# A minibinder for an archaeal adenylyltransferase

The target is nicotinamide-nucleotide adenylyltransferase, an enzyme of NAD synthesis, from a Thermoplasmata archaeon.

Target sequence: MARGLYVGRFQPFHRGHLETIRAIRADEAREELIVGVGSAQDSFQWNNPFTAGERIEMIGRALDEARIGGCMLVPIIDIHRHAEWVAYLEGLLPVFDRIYTNNPLTRLLFEQSGYTVTDTPLVERDRLEGTRLRSRIAEGQDISGELPPAVVRYLDQLNAPARLALLRAERNAPPESDRP

The 94-residue starting binder: MRRRRRLQREISRFFDELRAAMLENYDDLEALEAKARELLSAYPEVFEPDGSSSASASVRVSESGWAVYMQPPGQPPIYYPIGRAEIEAYERRR

Folding the sequences together gives this model.
């Protein structure tokens, strides 16, 4: 049967993302959902600090903790040719016929290809906005109210505050920094 | 266009069969891995539209459960997980 497709960067996966998946799964109770982890090739950057594998682990742990099944987790790379991106996904993913996103460019690309796109409301948009959340993590602030408990524990395993603090400092550093 | 729609249907059949295999074999990782590889052979255009046989499958255990890990050529791996809640639901229906 056709599946839904929910695309996000999940940097990191937060409670708003989880509640969106919960709502989709409840309304579409018998359909599987493809969770597309966007910009999968980007990692260890201030705006994309976590690898695709790490983001998939966050999502998998959070979904299991919430007892939400029927989700397929797929990394999606950027192919830099926006007009070809939907065709790329059609050659990679099972049949999908409904797109869930709050990203205007993603909506435009899928609508131009003839897909129905459903907006995903951003629960607590200001509090859970990705850039703000990452800054709070870098500063060592308590983010347990914003993230699923499984994600909090996983970020602790990664020492995420130290990673994000370093990445933020490197963004502001002179270009002569040597890197591996 | 017509070839792309056919490919999408083939991909859907592949993943439907893979999910069934995961539910039937979650307690035997060697059998699950063999089934995943068998499915890749049965659906040669999935991940490899030109028919090359460079895609691979393996089973990984993570803290979130089991995942079939499929490595398409030149792309990040795809994870198809099955968690404890899904296994419990399946066991109740057996």
């Amino acid at each position: 049967m056709a599946r839904g497709l929910y695309v996000g960067r999940f940097q990191p996966f937060h409670r708003g993302h989880l509640e969106t998946i919960r709502a989709i799964r409840a309304d579409e109770a018998r359909e599987e959902l493809i969770v597309g982890v966007g910009s999968a090739q980007d990692s260890f950057q201030w705006n994309n600090p976590f690898t695709a594998g790490e983001r998939i682990e966050m999502i998998g742990r959070a979904l299991d903790e919430a007892r939400i099944g029927g989700c397929m987790l797929v990394p999606i790379i950027d192919i830099h040719r926006h007009a070809e991106w939907v065709a790329y996904l059609e050659g990679l993913l099972p049949v999908f016929d409904r797109i869930y996103t709050n990203n205007p460019l993603t909506r435009l690309l899928f609508e131009q290809s003839g897909y129905t796109v459903t907006d995903t409301p951003l629960v607590e948009r200001d509090r859970l906005e990705g850039t703000r959340l990452r800054s709070r993590i870098a500063e060592g602030q308590d983010i347990s109210g914003e993230l699923p408990p499984a994600v909090v524990r996983y970020l602790d395993q990664l020492n995420a505050p130290a990673r994000l603090a370093l990445l933020r400092a490197e963004r502001n550093a002179p270009p002569e920094s040597d890197r591996p | 266009m017509r070839r792309r729609r056919r490919l999408q249907r083939e991909i859907s059949r592949f993943f439907d069969e893979l999910r069934a295999a995961m539910l039937e074999n979650y307690d035997d990782l060697e059998a699950l891995e063999a089934k995943a590889r068998e499915l890749l052979s049965a659906y040669p255009e999935v991940f490899e539209p030109d028919g090359s046989s460079s895609a691979s499958a393996s089973v990984r255990v993570s803290e979130s459960g089991w995942a079939v890990y499929m490595q398409p050529p030149g792309q990040p791996p795809i994870y198809y997980p099955i968690g404890r809640a899904e296994i419990e639901a399946y066991e109740r229906r057996r």

The site centres on the target's strand from Gly70 to Pro75. Around it lie a hydrophobic loop containing Pro94 and Val95, neighbouring helices, and charged residues such as Arg3, Glu32 and Asp64. Every structure here, like every gain, loss or tie, is computed rather than measured.

Each variant is made from the baseline, the best design so far.

## Q8W+I78L

What happens with tryptophan at position 8 in the binder's first helix and leucine at 78 in its third strand? The variant scores far below the baseline.

Gln8 originally rests against the target's Glu90 and Val95, and Ile78 against its Val74. The variant cannot be placed reliably on the target, so there are no new contacts to explain the drop.

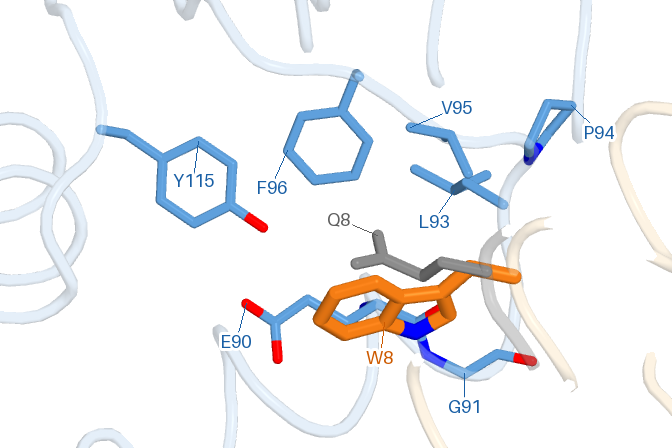
Q8W near the target's Glu90 and Val95, with the old side chain gray, the new one orange and target residues blue. Each close-up shows one of several predicted models, with close polar atoms joined by dashes; the text counts only contacts that most of the models share.

## S12E+R84Y

How does the binder fare with glutamate in its first helix and tyrosine in its third? It scores about level with the baseline, which stays.

Glu12 keeps serine's hydrogen bond to the target's Val95 backbone and forms a salt bridge with its Arg3, while the binder's Asp16 loses that partner. Position 84 trades a salt bridge with the target's Asp64 for contact with its Arg67. These exchanges may cancel out.

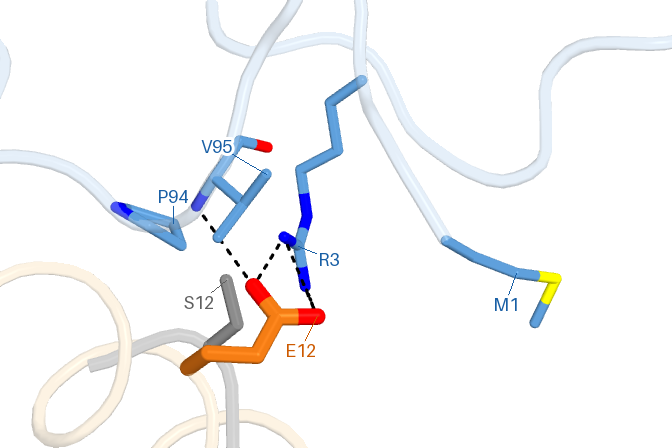
S12E beside the target's Arg3, Pro94 and Val95.

## F15A+I78L

What if the first helix's Phe15 becomes alanine while Ile78 becomes leucine? This pair scores below the baseline.

Phe15 lies against the target's Met72 and Pro94, which alanine hardly reaches, and Leu78 only grazes the target's Val74. Thinner hydrophobic packing is a plausible cause, though either replacement could be responsible.

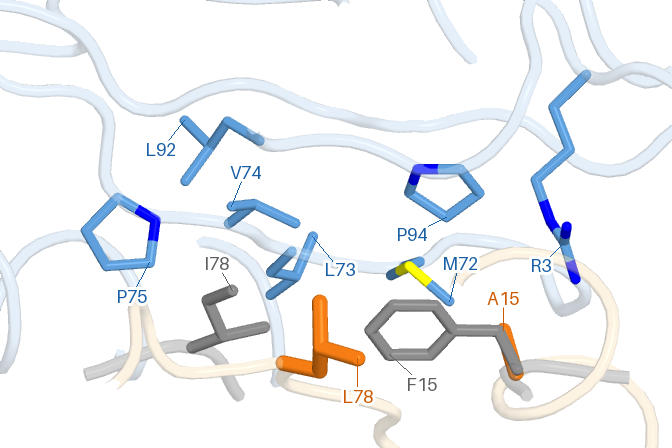
F15A+I78L with the target's Met72, Val74 and Pro94.

## P81S+I82L

What do serine and leucine do side by side in the binder's third strand? The variant scores far above the baseline, and both replacements are carried forward.

Proline, which touches the target's Leu73, has no backbone NH to donate. Ser81 has one, and it hydrogen-bonds through both backbone and side chain to the backbone of the target's Gly70 and Cys71. Leu82 just brushes the target, where isoleucine has no lasting contact. The binder also shifts, bringing its Tyr69 against the target's Ile56 and Glu57. Longer strand pairing is a likely explanation, although neither replacement is tested alone.

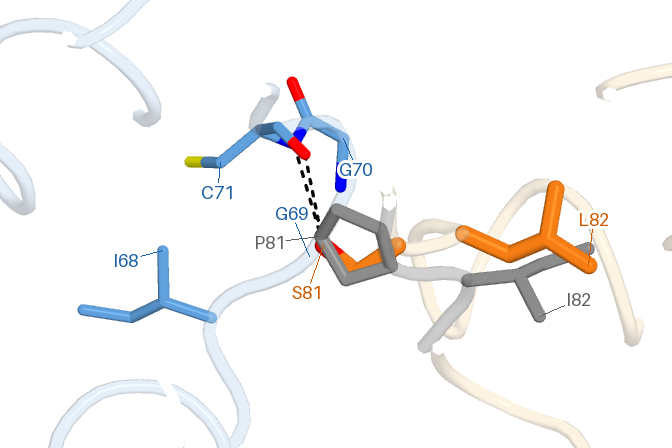
P81S+I82L near the target's Gly69, Gly70 and Cys71, with the old binder laid onto the new pose.

## W66R+S81P

What follows when arginine enters the binder's second strand and proline returns to 81? The result scores far below the baseline.

Pro81 still touches the target's Gly70 and Cys71 but loses the hydrogen bonds. Trp66 covers the target's Asp64 and Arg67 through Gly69, whereas Arg66 puts a positive charge near that Arg67. Lost pairing and repulsion may both contribute.

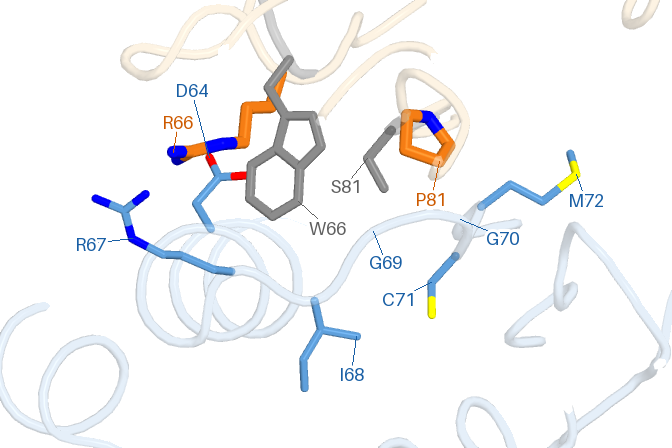
W66R+S81P with the target's Asp64, Arg67, Gly70 and Cys71.

## R19L+I78K

What comes of removing a charge from the first helix and adding one to the third strand? This variant scores far below the baseline.

In the baseline, Arg19 forms a salt bridge with the target's Glu32, and Ile78 sits on its Pro75. Leucine cannot make that bridge, and lysine may suit a nonpolar patch poorly, but no dependable model of the complex emerges to confirm either idea.

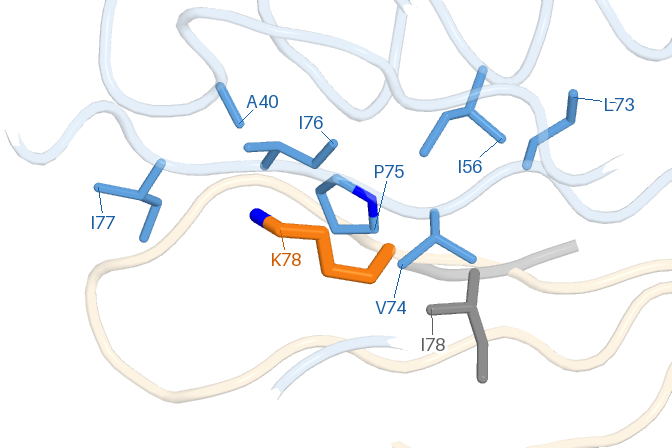
I78K near the target's Val74 and Pro75, with the variant laid onto the earlier design's pose.

## R4K+S81E

And lysine early in the first helix, with glutamate at 81? Together they score far below the baseline.

Arg4 normally leans on the target's Ala87 and Gly91, while Ser81 pairs with its strand. A larger, charged side chain might disturb that pairing, but the variant's placement is too uncertain to tell.

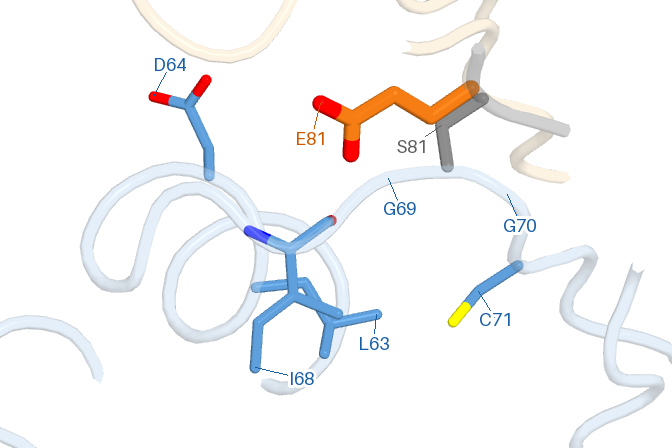
S81E beside the target's Asp64, Gly70 and Cys71.

## F15S+Y69I

How does the binder respond when two aromatic residues become serine and isoleucine? It scores below the baseline.

Ser15 gives up phenylalanine's packing against the target's Met72 and Pro94. In the second strand, Ile69 loses tyrosine's hold on the target's Ile56 and Glu57. Either loss could account for the decline.

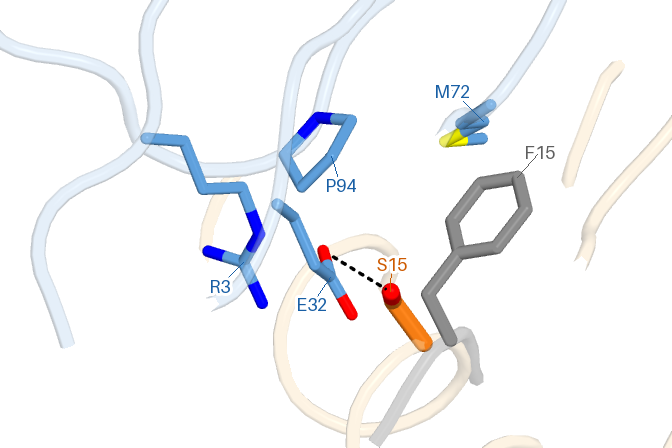
F15S with the target's Arg3, Met72 and Pro94.

## Q8R+Q71R

What if two binder glutamines become arginines? The variant scores about the same as the baseline and is not kept.

Arg8 preserves the hydrogen bond to the target's Glu90 backbone and the contact with its Val95, suggesting that another long polar side chain can serve here. Position 71, in the second strand, makes no stable target contact either way.

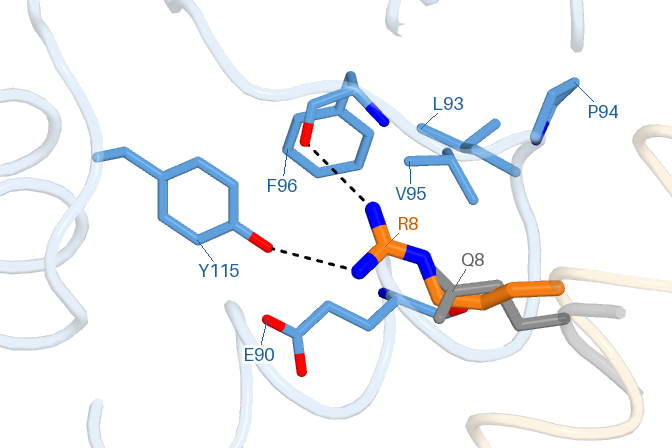
Q8R near the target's Glu90, Pro94 and Val95.

## F15L+A67E

Where do leucine at 15 and glutamate in the second strand leave the binder? It scores far below the baseline.

Leu15 still meets the target's Met72 and Pro94. Ala67 lies just within reach of the target's Asp64, while Glu67 finds no steady partner, and the binder's Tyr69 and Ile78 lose some packing. An acid near Asp64 may be unfavourable, but the contacts do not clearly explain so large a fall.

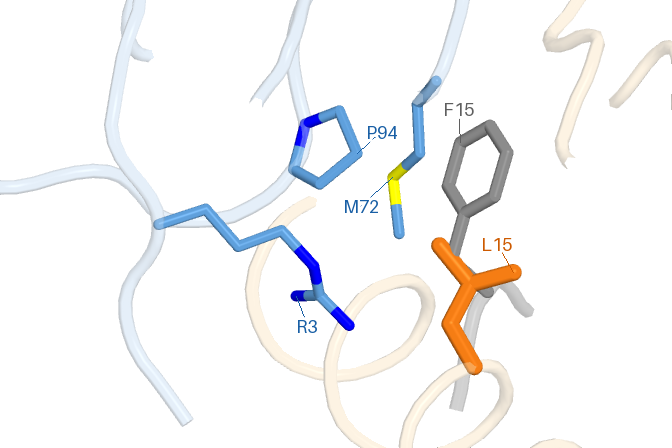
F15L beside the target's Arg3, Met72 and Pro94.

## I11M+G83S

What about methionine in the first helix and serine in the third strand? This variant scores above the baseline and takes its place.

Met11 keeps isoleucine's contacts with the target's Leu93 and Pro94 but not Leu92, and the binder's Phe15 now reaches the target's Val74. Ser83, like glycine, only skims the surface. Ser81 loses its side-chain hydrogen bonds while retaining the backbone pairing. Subtle repacking may help, but the source of the gain is unclear.

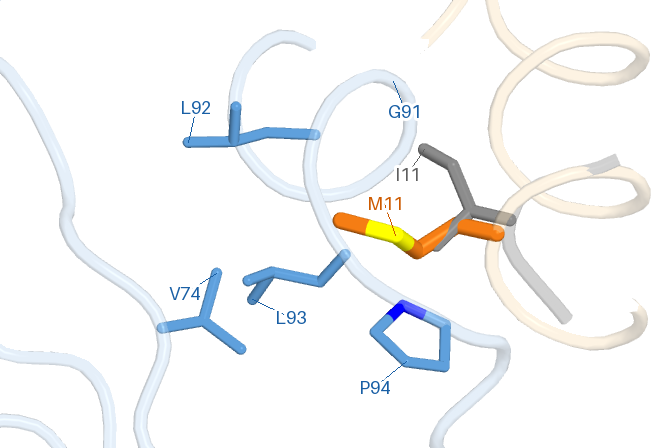
I11M with the target's Val74, Leu92, Leu93 and Pro94.

## F15L+Y80N

What happens when leucine at 15 accompanies asparagine in the third strand? The pair scores below the baseline.

Leu15 touches the target's Met72 and Pro94 but misses Val74. Asn80 stays against Met72, yet loses tyrosine's hydrogen bond and packing with the target's Glu32, presumably because it is too short.

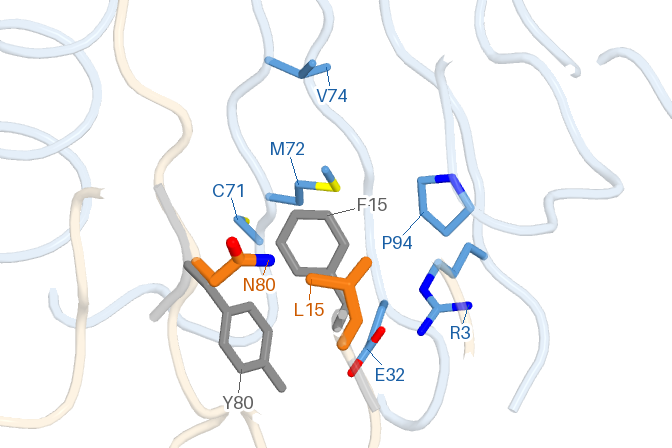
F15L+Y80N near the target's Glu32, Met72, Val74 and Pro94.

## Q8N+D16E

Does it matter if one first-helix side chain shortens by a carbon and another lengthens by one? The variant scores below the baseline.

Asn8 still bonds to the target's Glu90 but no longer reaches its Pro94 or Val95. Glu16 loses aspartate's salt bridge to the target's Arg3. Length appears to matter even when the chemical groups are unchanged.

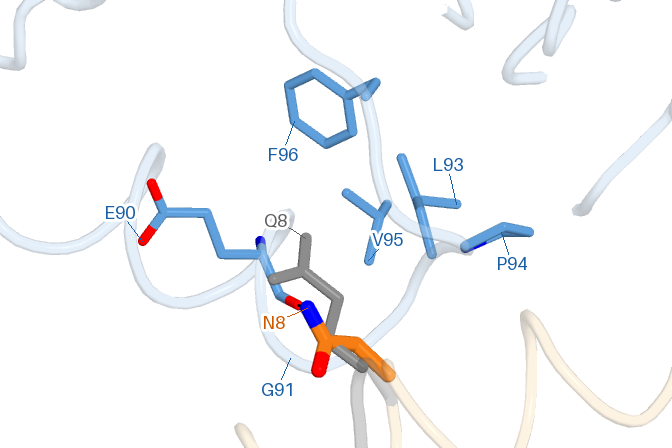
Q8N beside the target's Glu90, Pro94 and Val95.

## S12W+Y79N

How do tryptophan in the first helix and asparagine at 79 in the third strand fare? They score far below the baseline.

Trp12 touches the target's Val95 without serine's hydrogen bond, and the binder's Gln8 loses its packing on that loop. Asn79 maintains backbone pairing with the target's Leu73 but lacks tyrosine's contact with its Gly60. Both disturbances may contribute.

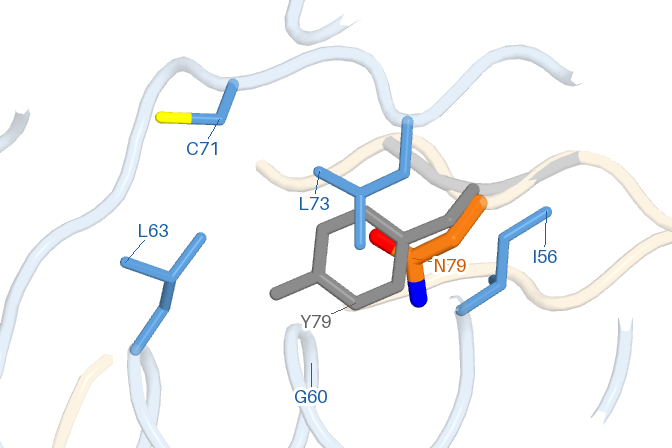
Y79N with the target's Ile56, Gly60 and Leu73.

## F15V+S52G

What does valine at 15 do alongside glycine in a binder loop? The variant scores roughly even with the baseline, which is retained.

Val15 contacts the target's Met72 and Pro94, though not Val74, and position 52 has no settled target contact before or after. The binder's Met11 now also reaches Met72, perhaps compensating for the missing ring.

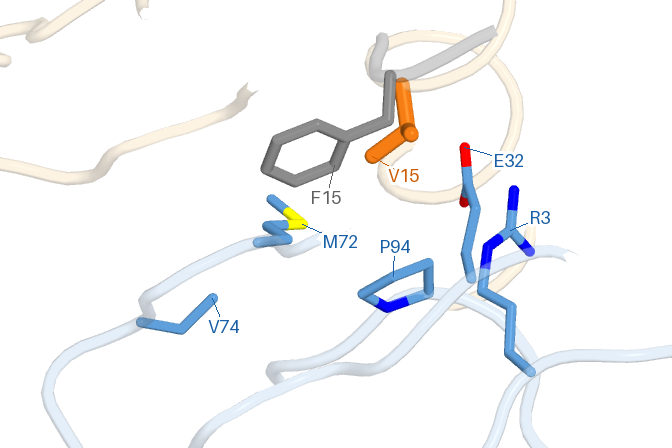
F15V near the target's Met72, Val74 and Pro94.

## What this target wants

The best design carries I11M+P81S+I82L+G83S. It scores far above the start, and its interface is predicted with confidence.

Final sequence: MRRRRRLQREMSRFFDELRAAMLENYDDLEALEAKARELLSAYPEVFEPDGSSSASASVRVSESGWAVYMQPPGQPPIYYSLSRAEIEAYERRR

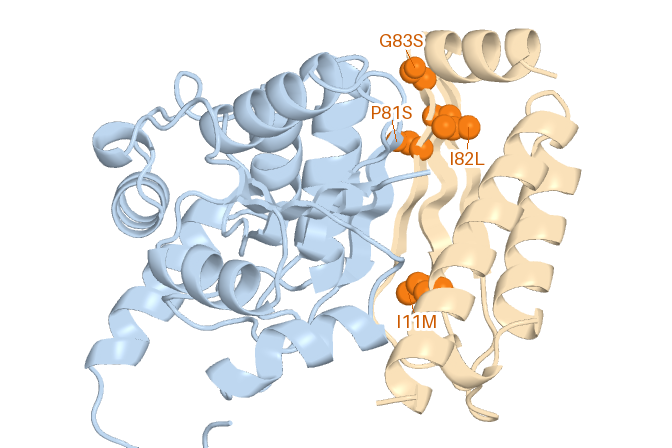
The final complex, with the target pale blue, the binder pale orange and side chains that differ from the start as orange spheres.

The predictions favor a binder strand that pairs with the target's backbone, Tyr79 with Leu73 and Ser81 with Gly70 and Cys71. Along that strand they favor isoleucine at 78 and tyrosines at 79 and 80, the latter reaching the target's Glu32.

In the binder's first helix, they favor hydrophobic residues at 11 and 15 against the patch around the target's Pro94. Phenylalanine at 15 serves, and valine appears tolerated beside Met11. A long polar side chain suits position 8, and serine or glutamate suits 12, while Asp16 and Arg19 supply salt bridges to the target's Arg3 and Glu32.

Lower-scoring variants suggest avoiding proline or glutamate at binder position 81, tryptophan at 8 or 12, alanine, serine or leucine at 15, and the charges tried at 66, 67 and 78. Because the replacements all come in pairs, each single-position preference remains an inference.